Substitutions in a nanobody against a Chloroflexota oxidoreductase

The target was a nitroreductase family deazaflavin-dependent oxidoreductase from Chloroflexota.

Target sequence: MASTPSKTMRKVLQAGNGLHVALYRQSSGKFANRIANLPVLLITTFGRKSGKPYTNPVVYIKEGQDFVVSATNGGSDTVPGWYLNLKSRPEAQIEVGQTVYRVQVTITEGEERSRLYEKFKTASSNFVKYEKDTSRVLPVIRLTPINQKEV

Starting nanobody, numbered sequentially along the chain: QVQLVESGGGVVQPGRSLRLSCAASGFISGILLDGWYRQAPGKQRELVASIFGFLGSTNYADSVKGRFTISRDNSKNTMYLQMNSLKPEDTAVYYCATYTFNLRTRPFTEHWGQGTQVTVSS

A model of the two together, with the target as the first chain:
Amino acid sequence: MASTPSKTMRKVLQAGNGLHVALYRQSSGKFANRIANLPVLLITTFGRKSGKPYTNPVVYIKEGQDFVVSATNGGSDTVPGWYLNLKSRPEAQIEVGQTVYRVQVTITEGEERSRLYEKFKTASSNFVKYEKDTSRVLPVIRLTPINQKEV
Amino acid sequence: QVQLVESGGGVVQPGRSLRLSCAASGFISGILLDGWYRQAPGKQRELVASIFGFLGSTNYADSVKGRFTISRDNSKNTMYLQMNSLKPEDTAVYYCATYTFNLRTRPFTEHWGQGTQVTVSS
């Protein structure tokens, strides 16, 4: 199992994440739009205690109209903060290239979760490795675009 | 630019209710987060309640669950905090806040009101 990152390593990882988001946005999704040759979206979730928005790059696959992501955290036993935010509030905003979607969040379970995770493993062997590297069940989240016309 | 103005604070006895209002000018329906925060003397500002604009889902601090209700009236560009069963520990300056997302610039912009005092004492 991977060891817990040091305080210094966490700062380096956070700086890298912030740079990834900046490059993605500055290029309108033309640069920094892939990780391990898979497409990336930016997901914005809201802090459980702070209420503030936090934006993270995440690899996704498409299924119909939906974007599907997994909270693998690179195979770490540590659950990523953005996933915890979604458990508390199952709504988010995503950026896919130049397009911004407001999405309803469904955390999948059971056979549906497993079926979708298999699609990730088919798309990249990294997801096989992530599954081997941790004992936790890796969450798979369906992001469904919402009609943004106001009620 | 979004401007937020709080009202409804005051001095009340324990067990009583207050309703705070936050009127927004320039407010755009579908803002990702509308929320109430509070800061008691000697403490850090904390999130009390939030409402996610486009689906209206709500989140509450554990200390206020079941007693406080956040709501929004889009026709008035106003959000409310109904505070029931008030306790002395609810004494604080209450602030409304929102985060807007500008599609052109893409970053979230933070907007705060001036604050309104709520004092719960016998």

None of these nanobodies was made or assayed; all structures and binding effects are computed predictions.

Trial 1 introduced Phe52Tyr into CDR2 of the starting nanobody, and predicted binding was essentially unchanged. Neither version could be placed reliably on the target, so the added hydroxyl could not be judged from contacts. The starting sequence remained the template, meaning the best design so far.

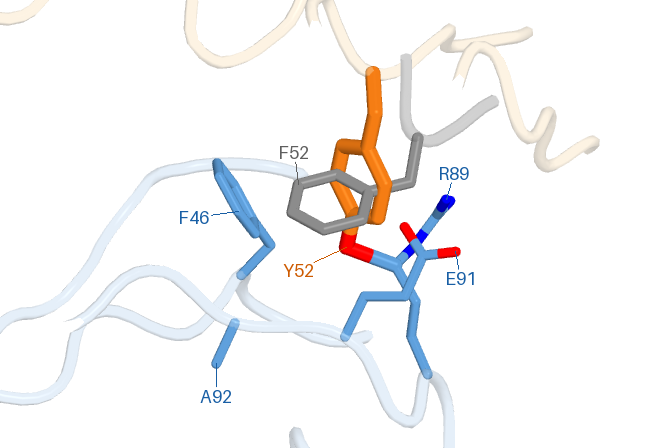
Phe52Tyr near target Phe46, Arg89 and Glu91, with the old side chain gray, the new one orange and target residues blue. In every panel, a dashed line is a polar contact in that particular model; only those that persist from model to model count as bonds in the text.

Trial 2, Arg106Leu in CDR3, reduced predicted binding. A long, positively charged side chain became a shorter hydrophobic one, but the binding mode was uncertain before and after, and no particular contact could be blamed. Arg106 was retained.

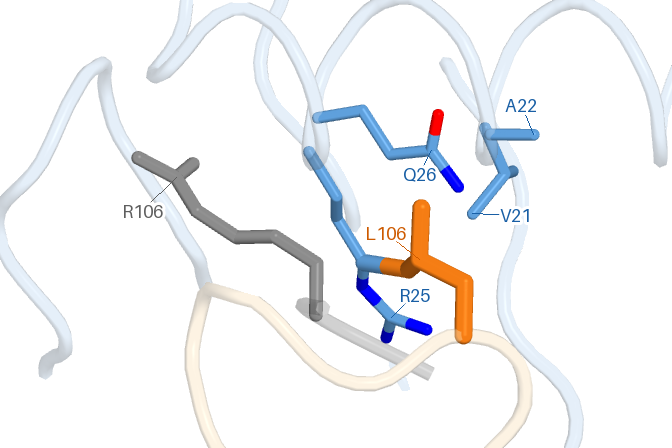
Arg106Leu near target Val21, Ala22, Arg25 and Gln26, with the template overlaid on the variant's pose.

In trial 3, Phe108Lys in CDR3 gave a predicted loss. Exchanging the aromatic ring for a flexible, charged side chain still left the nanobody without a well-defined placement, so the models offered no structural explanation.

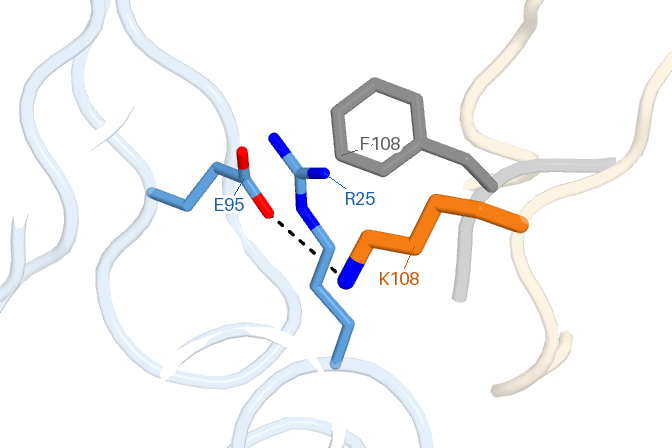
Phe108Lys near target Arg25 and Glu95, with the template overlaid on the variant's pose.

Trial 4 made Phe108Ile at the same position and greatly improved predicted binding. The nanobody now adopted a well-defined pose, with Ile108 resting against Pro53 in a target strand. A compact, branched hydrophobic residue may fit this proline ring better than bulky phenylalanine or charged lysine, and isoleucine also favors an extended backbone. This variant became the template.

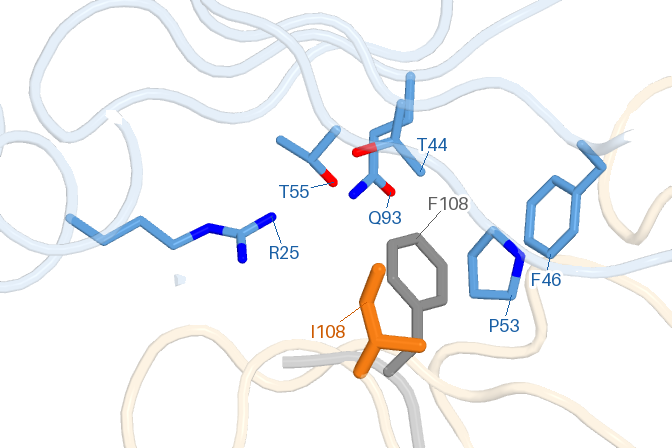
Phe108Ile with target Thr44, Phe46, Pro53 and Thr55.

Trial 5, Leu32Ile in CDR1, lowered predicted binding. Both isomers touched target Phe46 and Gln93, while the nanobody's framework residues Tyr37 and Leu47 moved their contacts from the target's Lys49–Ser50 loop to Gly51. Branching closer to the backbone may have altered how the nanobody sat, although the substituted residue kept its partners.

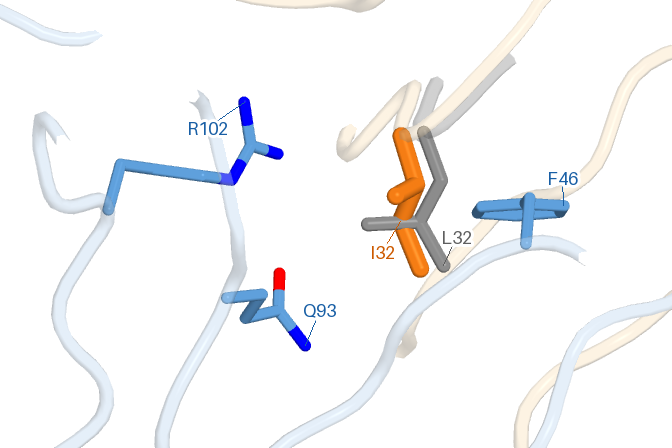
Leu32Ile with target Phe46, Gln93 and Arg102.

Trial 6 tested Arg104Tyr in CDR3, and predicted binding was reduced. Neither side chain made a persistent contact with the target, and nanobody Arg106 gained a salt bridge to target Glu95. The contacts therefore did not account for the loss.

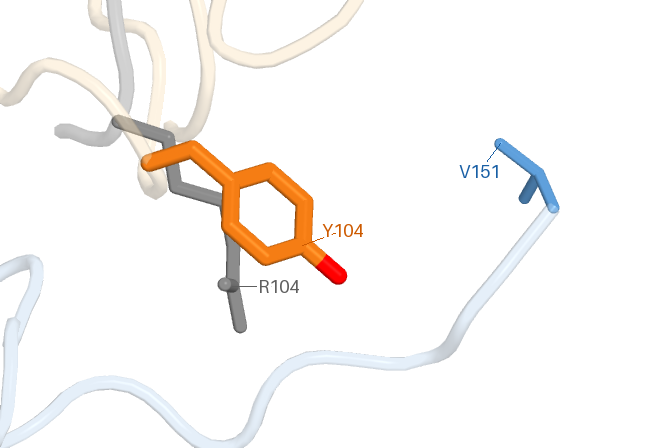
Arg104Tyr with target Val151.

In trial 7, Ile108Asp produced a large predicted loss. Isoleucine had lain against target Pro53, whereas the aspartate variant could not be positioned with confidence. Both charges had now fared poorly here, suggesting that this site called for a nonpolar side chain that is easily removed from water.

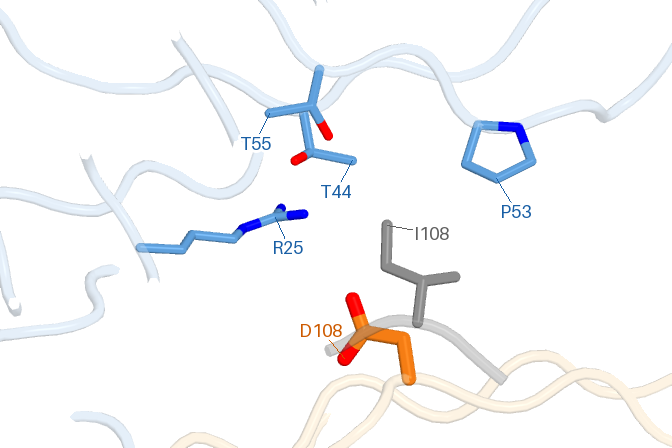
Ile108Asp near target Thr44, Pro53 and Thr55, with the variant overlaid on the template's pose.

Trial 8 combined Tyr99Phe and Arg104Asn in CDR3 and reduced predicted binding. Tyr99 had contacted target Phe46 and Pro53; without its hydroxyl, the ring met Lys52 and Pro53. Position 104 still had no lasting partner. Elsewhere, a backbone hydrogen bond from nanobody Ile31 to target Arg102 disappeared. Losing the aromatic pairing with Phe46 may have mattered, but the effects of the two substitutions could not be separated.

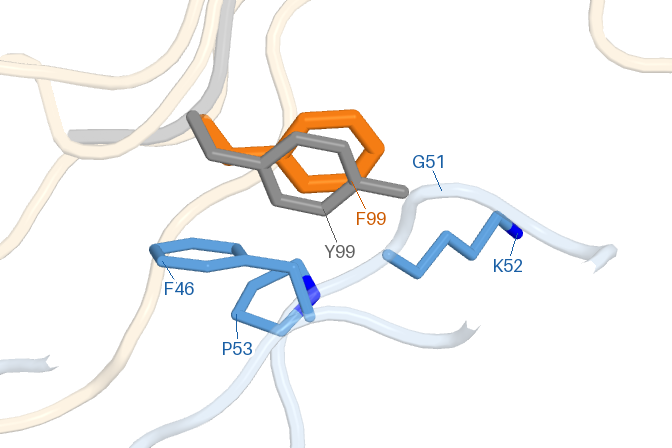
Tyr99Phe with target Phe46, Gly51, Lys52 and Pro53.

Trial 9, Pro107Glu in CDR3, improved predicted binding. Proline had touched target Arg25, while glutamate formed no consistent contact, so a direct interaction did not explain the gain. New packing appeared elsewhere, between nanobody Leu33 and target Gly51 and between nanobody Phe54 and target Glu91 and Ala92. Releasing proline's backbone constraint may have let the interface settle differently. Glu107 joined Ile108 in the template.

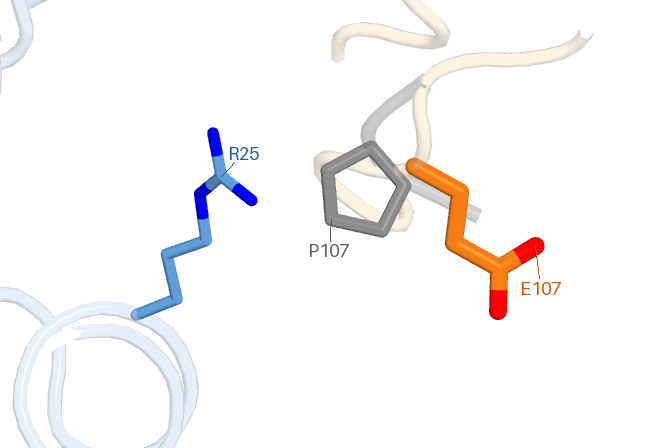
Pro107Glu with target Arg25.

With Ile31Leu in CDR1, trial 10 left predicted binding about the same. Isoleucine had only grazed target Arg102, whereas leucine formed a hydrogen bond to it through the backbone, an interaction that requires no particular side chain. Other contacts were both gained and lost, possibly offsetting one another. The template kept Ile31.

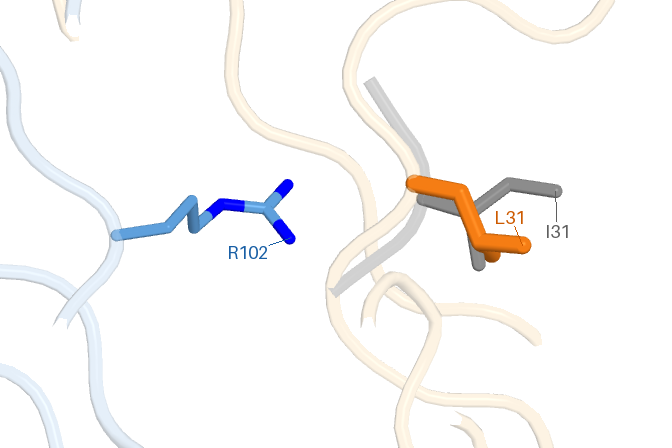
Ile31Leu with target Arg102.

Trial 11 paired Phe52His with Tyr99Ile, and predicted binding fell sharply. His52 preserved contacts with target Arg89 and Glu91 and added a hydrogen bond to Glu91, while Ile99 still reached target Pro53. However, both positions lost target Phe46, the pose shifted, and nanobody Leu103 and Arg106 lost contacts with target Lys149 and Gly97, respectively. The result suggested that aromatic packing around Phe46 was worth more than the new hydrogen bond, though neither substitution was tested alone.

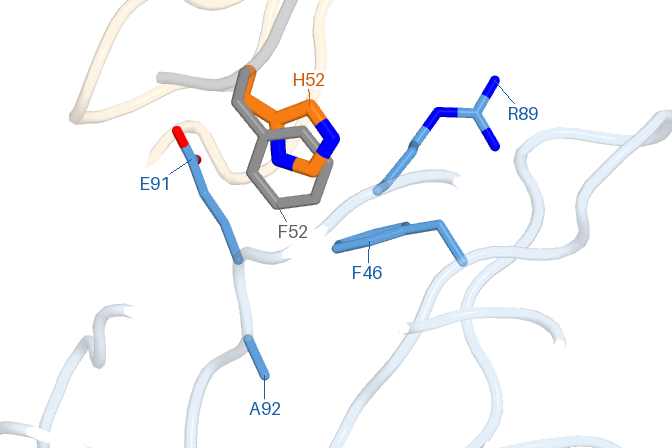
Phe52His with target Phe46, Arg89, Glu91 and Ala92.

In trial 12, Phe101Gln in CDR3 led to a predicted loss. The phenyl ring had spanned target Gln93, Glu95 and Val100. Glutamine hydrogen-bonded to the first two but no longer reached Val100, and nanobody Leu32 and Phe54 also lost packing. Because hydrogen bonds on a protein surface compete with water, they may have been poor compensation for the ring's broad nonpolar contact.

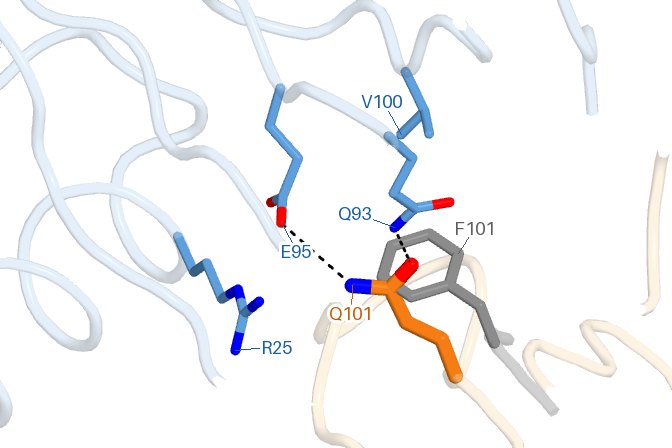
Phe101Gln with target Arg25, Gln93, Glu95 and Val100.

Trial 13, Phe101Leu, greatly reduced predicted binding. Of the ring's three target partners, leucine retained only Gln93. Hydrophobicity alone was apparently insufficient: leucine offered neither the reach of phenylalanine nor the hydrogen bonds of glutamine, which may explain the larger loss. Phe101 stayed in the template.

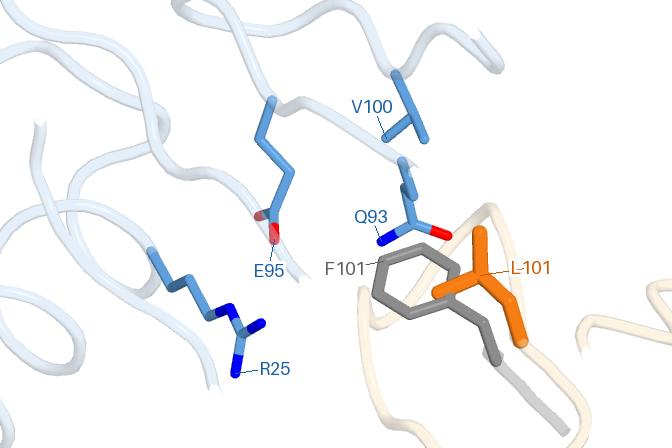
Phe101Leu with target Arg25, Gln93, Glu95 and Val100.

Trial 14 combined Phe54Ala in CDR2 with Thr109Trp in CDR3 and gave a large predicted gain. Phe54 had contacted target Glu91, Ala92, Gln93 and Arg102; the smaller alanine lay against Arg102 and Ile146 and made a backbone hydrogen bond to Glu91. Thr109 had lacked a stable partner, whereas tryptophan covered target Met9, Arg10 and Lys11, whose long side chains offer nonpolar surface to an indole ring. Nanobody Gly30 also gained a backbone hydrogen bond to target Arg102. A better fit of CDR2, the added tryptophan surface or both could have been responsible. Both substitutions entered the template.

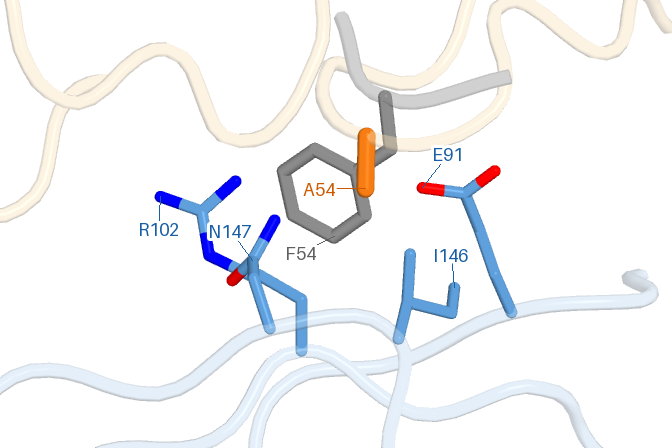
Phe54Ala near target Glu91, Arg102 and Ile146, with the preceding design overlaid on the variant's pose.

In trial 15, Ser57Ala in CDR2 together with Arg106Gly strongly reduced predicted binding. Ser57 had rested on target Pro90, while alanine only brushed Glu91. Arg106 had formed a salt bridge with target Glu95, hydrogen-bonded to the Gly97 backbone and contacted Arg25 and Val151; glycine made only a backbone hydrogen bond to Arg25. Removal of this network was a plausible cause, consistent with the earlier Arg106Leu result, but Ser57Ala may have contributed.

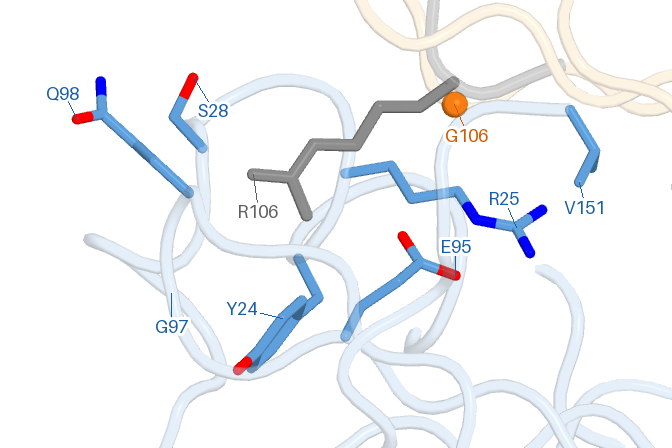
Arg106Gly with target Arg25, Glu95, Gly97 and Val151.

Trial 16, Glu110Tyr in CDR3, caused a large predicted loss. Glu110 had paired with target Arg10 through both a salt bridge and a backbone hydrogen bond, and had also touched Val12. The tyrosine variant had no reliable placement. A neutral ring cannot form the salt bridge, which may have helped hold CDR3 along this target strand.

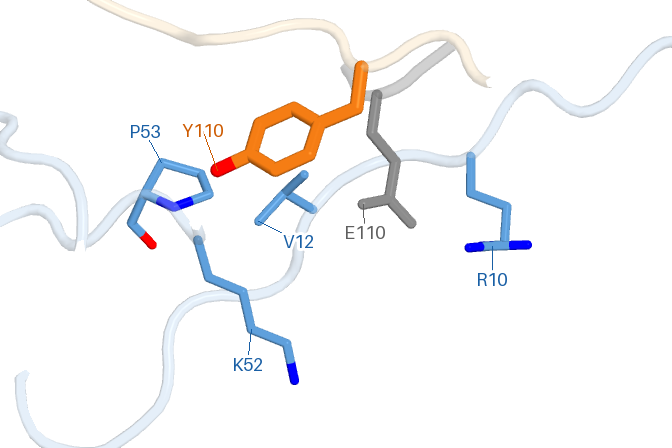
Glu110Tyr near target Arg10, Val12, Lys52 and Pro53, with the variant overlaid on the template's pose.

The highest-ranked design was that of trial 14, which carried Phe54Ala, Pro107Glu, Phe108Ile and Thr109Trp. Its interface was confidently modelled, and its predicted binding was greatly improved over the start.

Final sequence: QVQLVESGGGVVQPGRSLRLSCAASGFISGILLDGWYRQAPGKQRELVASIFGALGSTNYADSVKGRFTISRDNSKNTMYLQMNSLKPEDTAVYYCATYTFNLRTREIWEHWGQGTQVTVSS

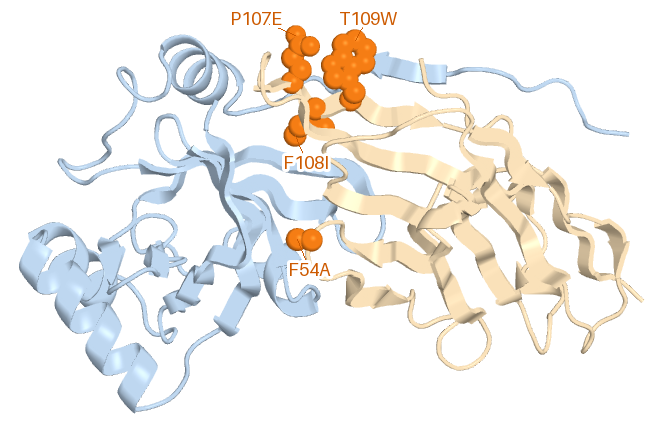
The final complex, with the target pale blue, the nanobody pale orange and side chains differing from the start as orange spheres.

Overall, the predictions favored a nanobody whose residues 108, 110 and 112 paired backbone to backbone with target Val12, Arg10 and Thr8. Along this stretch they preferred a compact hydrophobic isoleucine at 108 against target Pro53 and an acidic residue at 110 opposite target Arg10. Glutamate was favored over proline at 107, and in the final model it formed a salt bridge with target Lys11. A large aromatic at 109 and a small residue at 54 were supported only as a pair.

On the neighboring strands, the predictions favored nanobody Leu32 and Tyr99 against target Phe46, Phe52 against target Arg89 and Glu91, Phe101 across target Gln93, Glu95 and Val100, and Arg106 beside target Glu95, although the evidence for 52 and 99 came mainly from paired substitutions. They argued against a charge or a phenyl ring at 108, isoleucine at 32, smaller nonaromatic residues at 101, and removal of the charge at 106 or 110. They also favored keeping Arg104, for reasons the contacts did not reveal.